Changing a three-helix minibinder at its interface with an HPt domain

The target is an HPt domain-containing protein from Chitinophaga; the chain used here may be one domain of a longer protein. HPt domains are best known for relaying phosphoryl groups in bacterial signalling.

Target sequence: MSDALYQPRFEFDTRLDSSLYLTYEQNECYALVVFENYVASIQLKLAELEDAVSDKDVSKIDLLAHAHISTYNYVGLSHIAEIMREIRHRVNTYDWDHVKHLTEQARVQTEDASPIISQELERLQLFIKNNQL

The binding site lies mostly on target helices. C29, Y30, V33, V34, N37, S41 and K45 supply a strip that runs from greasy to polar and ends in a positive charge. S70 and Y74 add a second helical patch, and Y24 and E25 sit in a loop at the edge.

The binder is an 83-residue minibinder that meets this site with its first two helices and the loop between them.

Starting binder sequence: SILEEAKRLVRRRLKKLLSNGFSLDNLQLIIAYEIREMKKIIKDRDEFKEVVEEAFKVIDEGDLSPEVKEKLKEKIYEVLKEN

Modelled complex:
Amino acid sequence: MSDALYQPRFEFDTRLDSSLYLTYEQNECYALVVFENYVASIQLKLAELEDAVSDKDVSKIDLLAHAHISTYNYVGLSHIAEIMREIRHRVNTYDWDHVKHLTEQARVQTEDASPIISQELERLQLFIKNNQL
Amino acid sequence: SILEEAKRLVRRRLKKLLSNGFSLDNLQLIIAYEIREMKKIIKDRDEFKEVVEEAFKVIDEGDLSPEVKEKLKEKIYEVLKEN
Repeated sequence: MSDALYQPRFEFDTRLDSSLYLTYEQNECYALVVFENYVASIQLKLAELEDAVSDKDVSKIDLLAHAHISTYNYVGLSHIAEIMREIRHRVNTYDWDHVKHLTEQARVQTEDASPIISQELERLQLFIKNNQL
Repeated sequence: SILEEAKRLVRRRLKKLLSNGFSLDNLQLIIAYEIREMKKIIKDRDEFKEVVEEAFKVIDEGDLSPEVKEKLKEKIYEVLKEN
């Protein structure tokens, strides 16, 4: 909190959880990297998890769901990160019906979040351009 | 000097970055971004090499598995090949 060097910071829409953005000091350029990576990779990442669930590959599901927790948290989709945590819990007790339903729920919620992610990515890109970051 | 400031900045930022819990793929992409930004600032090839060596040193000092260290260095090498 140094008022001598205050600069306006990009602020995400409150529909996204900004807690991790705050931990890397609201670095807009890092956020851009993270959001661009999310958009570029999330469909493949979900497909990989869905394939692992179809195969009932416990260790692969656990590994992928663990990685996806960070993926969703860093774009502020903490409610979907919680689905990934629950997938890990359920796969470790071989609760295949819940794992399948949670995976489908993650897909639905990921698609539902696409408009806000796209909106915020565009806002972030414009903010960076207008502030010559 | 600009070189010494760049080395201090890389050391500070990379140490902070490695402590933040980013996934490996995000770490690789953010590190690539930082290296590209330093390339814009440090025009002398030998001086830029010193900045890259500082980044490697910070990665080696990090509390990271050898596999993660190697993958981060591989990403930096990819960026260096971009000219």

In the starting model, binder residues L17, I30 and Y33 cover the target's Y30 region, F22 reaches from the loop to Y24, V34 and Y74, and D25 pairs with K45. Structures and binding changes alike are computed by a model that judges predicted interfaces; nothing here is measured, and whether any of these designs really binds is unknown. Each round edits the template, the best design so far.

The first round combines S23R, D25Y and E34M. In the template, S23, in the loop, makes only slight contact with the target's S70. D25, on helix 2, hydrogen-bonds to N37 and forms a salt bridge with K45, while E34, further along that helix, hydrogen-bonds to and packs against Y30. Incorporating the three edits is predicted to reduce affinity greatly, and the template stays. The model settles on no reliable placement, so no new contacts can be read. Losing the negative charge opposite K45 may contribute, but the edits cannot be separated.

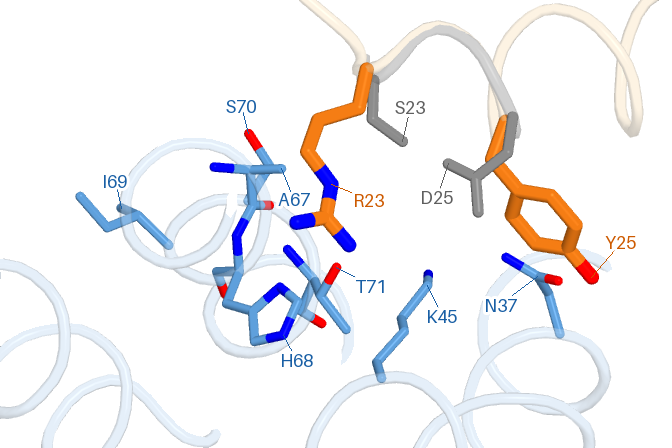
Close-up of S23R and D25Y laid onto the earlier design's pose, with the old side chains gray, the new ones orange, and target residues N37, K45, A67, H68, I69, S70 and T71 blue. Only one of the repeated predictions is pictured each time, with dashes for its possible hydrogen bonds; only those that persist from model to model count as bonds in the text.

Next come G21V, F22L and I30R. G21 sits in the loop, lightly touching S70 and Y74; F22 beside it packs against Y24, V34 and Y74; I30, on helix 2, packs against Y30 and V33. Together, G21V, F22L and I30R are predicted to make binding much weaker, and they are dropped. The interface is again not confidently modelled. An arginine facing V33 would put charge against a greasy surface, a plausible part of the problem.

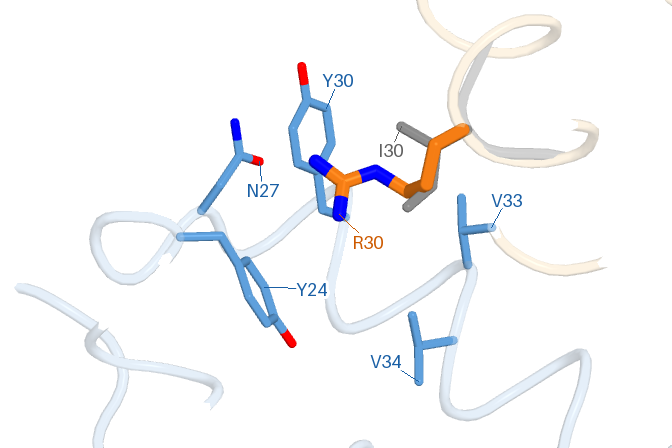
Close-up of I30R laid onto the earlier design's pose, with target residues Y24, N27, Y30, V33 and V34.

The third round tests L29A alone. L29, on helix 2, packs against the target's N37. The L29A variant is built from the template and, toward the target, is the stronger binder by prediction, so A29 is carried forward. The alanine only grazes V33, while the neighbouring N26 now packs against V34. A smaller side chain may let helix 2 settle better here, though the contacts alone do not prove it.

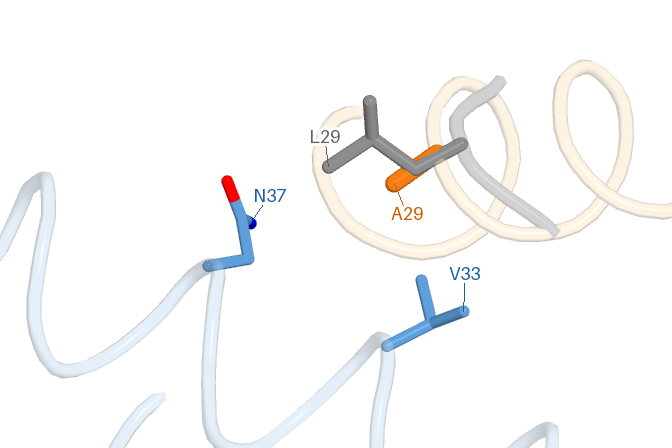
Close-up of L29A, with target residues V33 and N37.

The following round pairs R13E with F22Y. R13, on helix 1, has slight contact with Y30, and F22 still packs against Y24, V34 and Y74. In silico, the double variant's affinity declines sharply relative to the template, which is kept. No dependable pose emerges. The tyrosine keeps the ring but adds a polar group where F22 met V34; R13E also reverses a charge, so neither edit can be singled out.

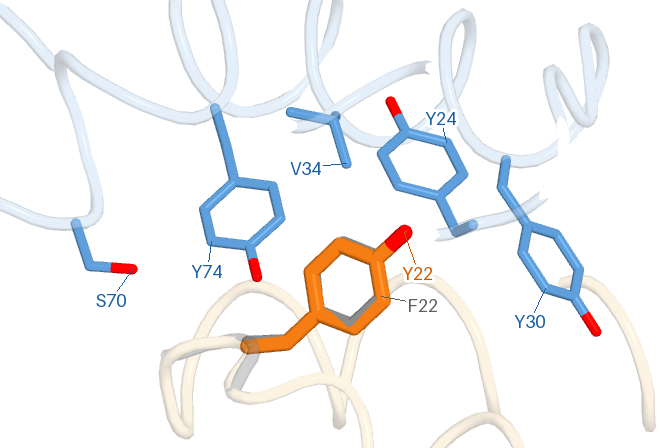
Close-up of F22Y laid onto the earlier design's pose, with target residues Y24, Y30, V34, S70 and Y74.

G21D and I30L are tried together next. G21 makes light contact with S70 and Y74 from the loop, and I30 packs against Y30 and V33 from helix 2. Given G21D and I30L, the model expects improved binding, and both edits join the template. D21 now hydrogen-bonds through its backbone to S70 and Y74, and L30 keeps the packing of the old isoleucine. L17 still packs against Y30, while K16 loses its packing on E25. The added loop hydrogen bonds may help, but the two edits were not tested apart.

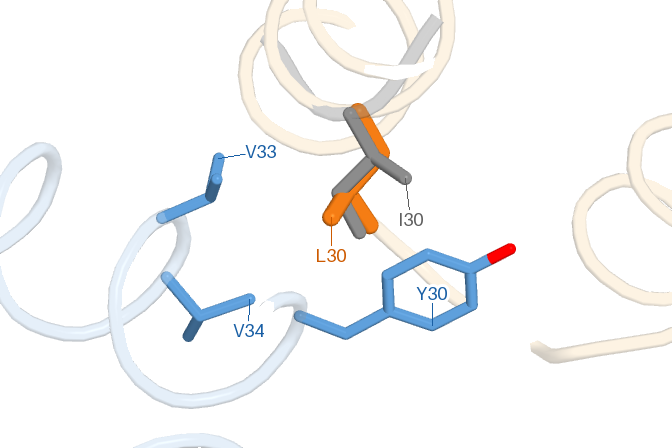
Close-up of I30L, with target residues Y30, V33 and V34.

The next round makes three conservative edits, K15R, K16R and V58T. K15, on helix 1, and V58, on helix 3, have no steady contact with the target; K16, on helix 1, lightly touches T23 and E25. Incorporating these edits is predicted not to alter affinity appreciably, and the template is unchanged. R16 does form a salt bridge with the target's E25, yet the gain does not show in the prediction. A single charge pair at the edge may simply count for little.

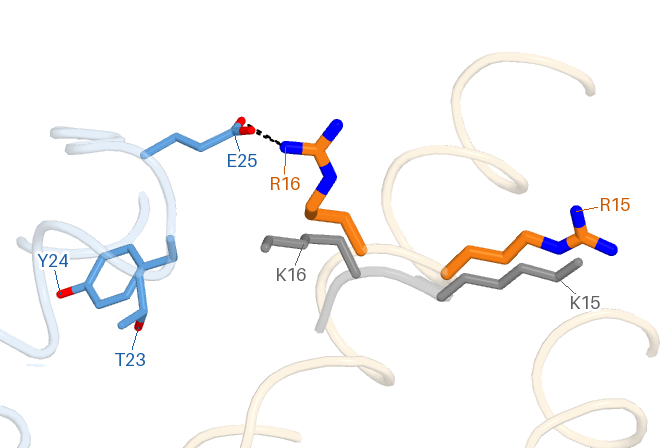
Close-up of K15R and K16R, with target residues T23, Y24 and E25.

F22Y returns, this time with L30K. F22 packs against Y24 and Y74 in the current template, and L30 against Y30 and V33. F22Y with L30K is predicted to make binding far weaker, and neither edit is kept. Once more there is no trustworthy interface to inspect. Lysine brings a charge to the greasy patch around V33, which probably suits it poorly, though F22Y may share the blame.

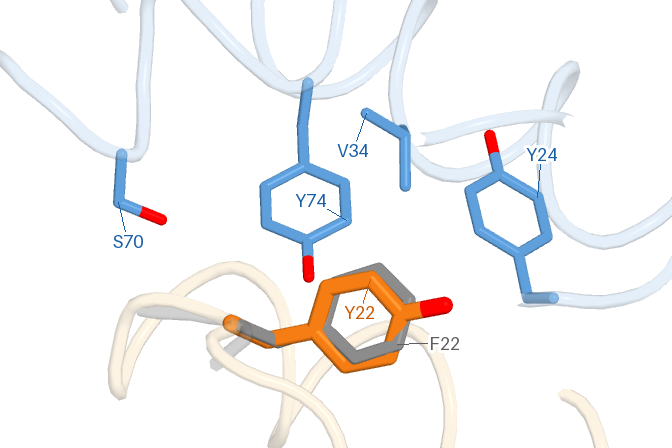
Close-up of F22Y laid onto the earlier design's pose, with target residues Y24, V34, S70 and Y74.

Another round joins I2L, N20S and S23P. I2, on helix 1, has no steady target contact. N20, in the loop, brushes T23, Y24 and Y74, and S23, also in the loop, hydrogen-bonds through its backbone to S70. The triple variant is built from the template and is, by prediction, the stronger binder; all three edits are carried forward. L2 and S20 make no steady target contact, whereas P23 packs against S70 and Y74. That new packing may help, but the edits' shares remain unknown.

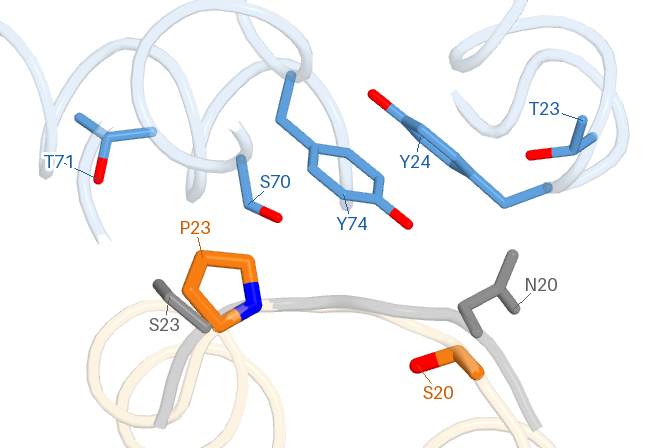
Close-up of N20S and S23P, with target residues T23, Y24, S70, T71 and Y74.

N26I is tested on its own. N26, on helix 2, packs against the target's V34 and hydrogen-bonds to N37. In silico, the N26I variant's affinity declines relative to the template, and N26 stays. I26 packs against V34 and Y74 but gives up the hydrogen bond to N37, and F22 loses its packing on V34. Extra greasy contact apparently does not repay the lost polar one.

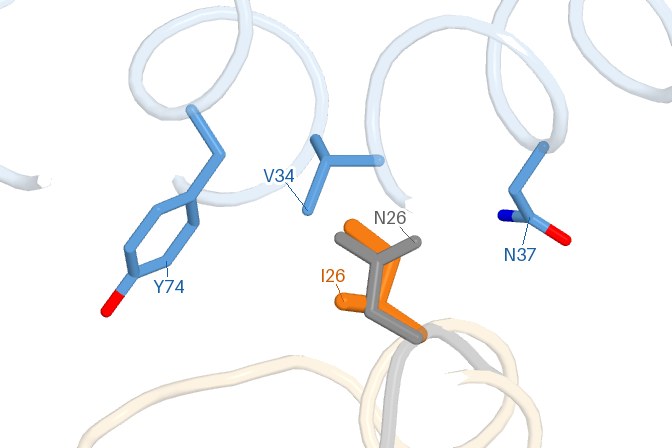
Close-up of N26I, with target residues V34, N37 and Y74.

P23L and E34F are then combined. P23 packs against S70 and Y74 from the loop, and E34 hydrogen-bonds to and packs against Y30 from helix 2. Given P23L and E34F, the model expects severely diminished binding, and the template holds. The new side chains have no confidently predicted contacts. Phenylalanine cannot replace the hydrogen bond E34 makes to Y30, a possible factor alongside the change in the loop.

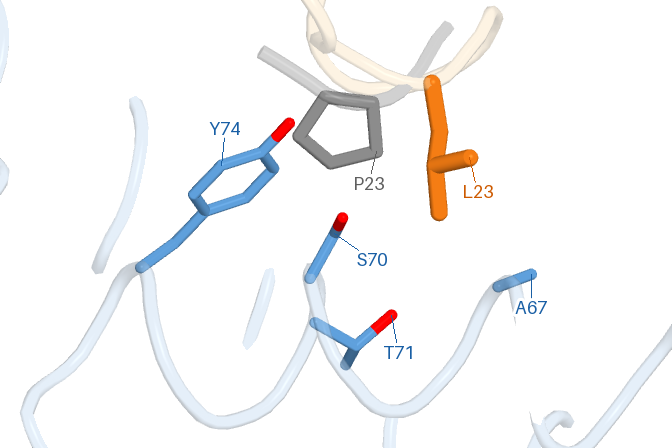
Close-up of P23L, with target residues A67, S70, T71 and Y74.

The next pair is L17K and L30P. L17, on helix 1, packs against Y30; L30, on helix 2, packs against Y30 and V33. Incorporating the pair is predicted to reduce affinity drastically, and both leucines remain. The binding pose is not resolved with confidence. Proline tends to disrupt a helix, and lysine swaps a greasy side chain for a charged one, so either edit could be responsible.

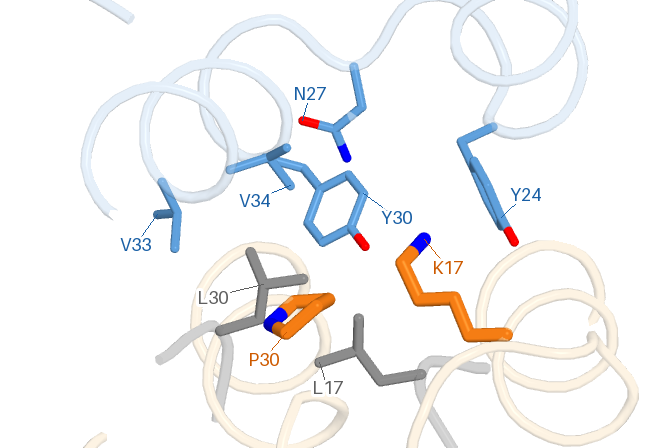
Close-up of L17K and L30P, with target residues Y24, N27, Y30, V33 and V34.

D25N is a single, nearly size-neutral edit. D25 hydrogen-bonds to N37 and forms a salt bridge with K45. D25N is predicted to make binding weaker, and D25 is retained. N25 keeps only slight contact with N37 and K45. Because the side chains are so similar in size, the missing negative charge is the likeliest reason.

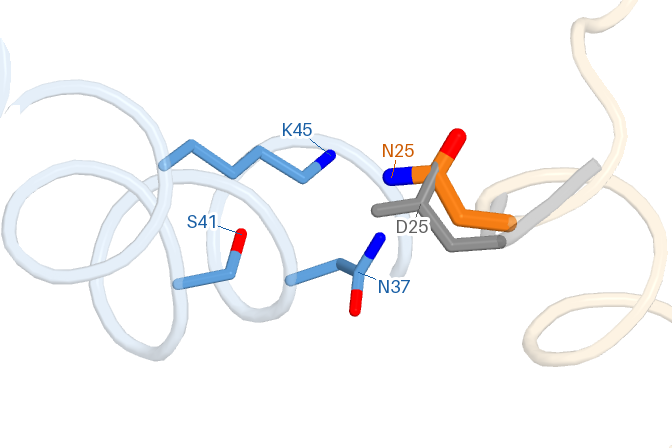
Close-up of D25N, with target residues N37, S41 and K45.

P23S comes with Y33F. P23 packs against S70 and Y74, and Y33, on helix 2, packs against C29, Y30 and V33. Toward the target, this variant of the template is predicted to be the weaker binder, and it is set aside. S23 only skims S70, while F33 keeps all three of the tyrosine's packing partners. The thinner loop contact is the visible loss, but an effect from Y33F cannot be excluded.

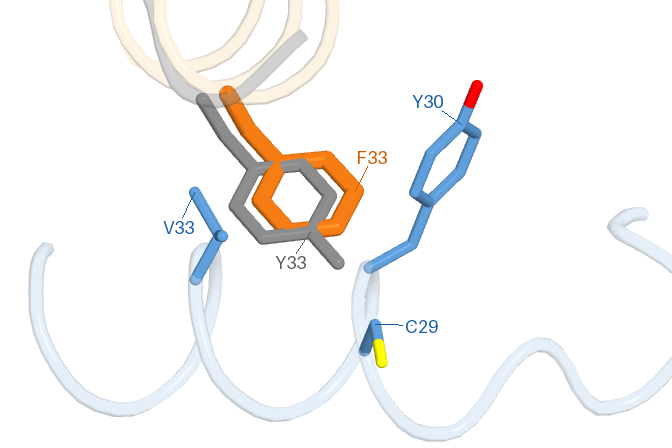
Close-up of Y33F, with target residues C29, Y30 and V33.

L17Y, F22R and E34R follow as a set. L17 packs against Y30, F22 against Y24, V34 and Y74, and E34 both packs against and hydrogen-bonds to Y30. In silico, the triple variant's affinity falls steeply relative to the template, which stands. No contact of the new residues is predicted confidently. Arginine at position 22 replaces an aromatic ring with a charge, one likely fault among three changes.

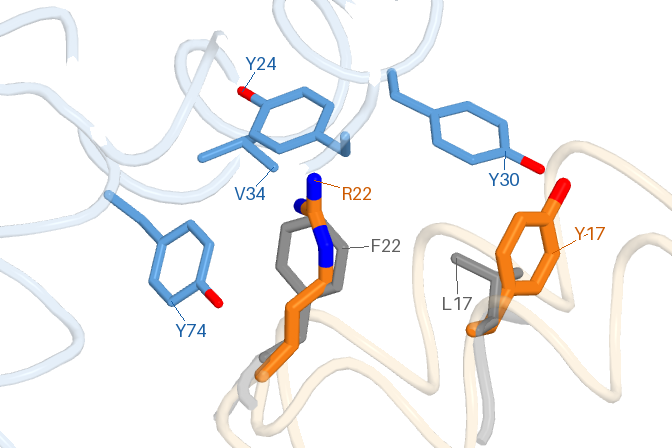
Close-up of L17Y and F22R laid onto the earlier design's pose, with target residues Y24, Y30, V34 and Y74.

A29V revisits position 29 by itself. A29, on helix 2, makes slight contact with V33. Given A29V, the model expects binding that is essentially unaltered, so alanine stays. V29 packs against V33 and N37, but F22 loses its packing on V34. The gain and the loss may offset each other.

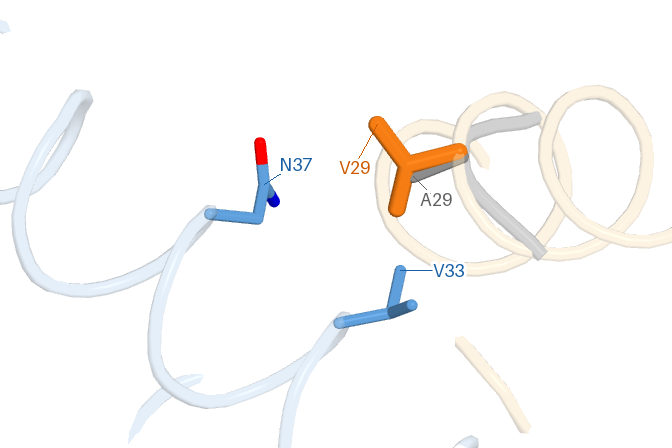
Close-up of A29V, with target residues V33 and N37.

L17F and P23V are paired next. L17 packs against Y30, and P23 against S70 and Y74. Incorporating both is predicted to reduce affinity, and neither is adopted. F17 still packs against Y30, but V23 moves to A67 and F22 loses V34. D21 hydrogen-bonds to S70 through its backbone and also to Y74, and L30 gains packing on V34. These gains evidently do not compensate, and the contacts do not show which edit costs more.

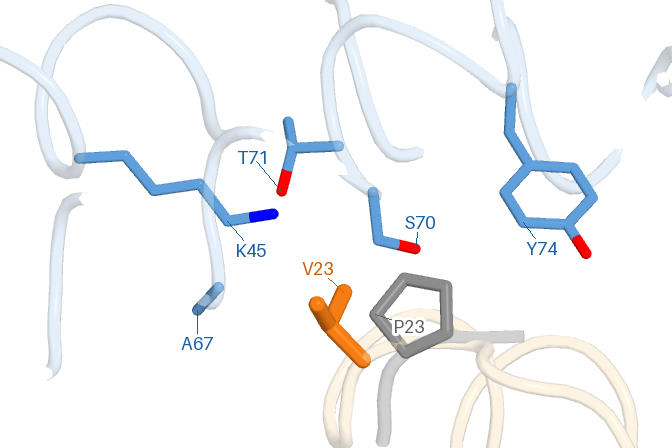
Close-up of P23V, with target residues K45, A67, S70, T71 and Y74.

The last round combines R13I, F22I and L30M. R13 lightly touches Y30, F22 packs against Y24, V34 and Y74, and L30 packs against Y30 and V33. The combination is predicted to make binding much weaker, and the template survives. The model offers no confident pose to explain why. All three new side chains are greasy, so polarity at positions 22 and 30 is not the issue; losing the aromatic ring at 22 is one candidate.

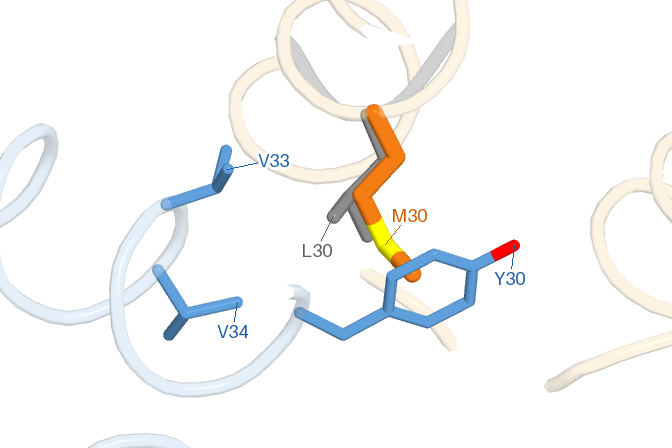
Close-up of L30M laid onto the earlier design's pose, with target residues Y30, V33 and V34.

The best design is therefore the template that emerged from the I2L, N20S and S23P round. It also carries L29A, G21D and I30L, and its predicted binding is far stronger than the starting design's.

Best binder sequence: SLLEEAKRLVRRRLKKLLSSDFPLDNLQALIAYEIREMKKIIKDRDEFKEVVEEAFKVIDEGDLSPEVKEKLKEKIYEVLKEN

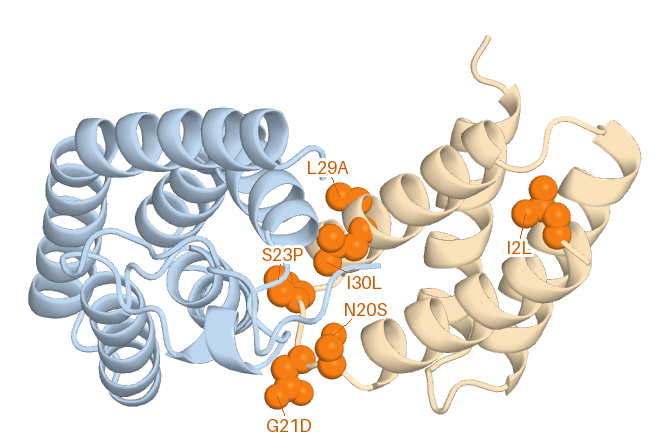
The whole complex, with the target pale blue, the binder pale orange, and side chains that differ from the start shown as orange spheres.

What the predictions favor is a greasy centre framed by specific polar contacts. On the binder, L17, L30 and Y33 cover the target's Y30 and V33, with Y33 also reaching C29. Leucine is the safest choice seen at 17 and 30; charged residues or proline there appear only in variants predicted to be much weaker, always with other edits. F22 fills the space among Y24, V34 and Y74. Leucine, isoleucine, tyrosine and arginine all fare badly there, though never tested alone, so keeping phenylalanine is prudent.

The clearest polar lessons come from single edits: position 25 wants a negative charge for K45, and position 26 wants asparagine, which can hydrogen-bond to N37 while packing on V34. E34 is best left in place beside Y30, since methionine, phenylalanine and arginine appear only in failing combinations. At position 29, alanine is predicted to beat leucine, and valine adds contact without benefit. In the loop, D21 and P23 engage S70 and Y74 and arrived in improved designs, but their separate contributions are unproven. The main things to avoid are charge against the greasy patch, loss of charge opposite K45, and added bulk that costs contacts elsewhere.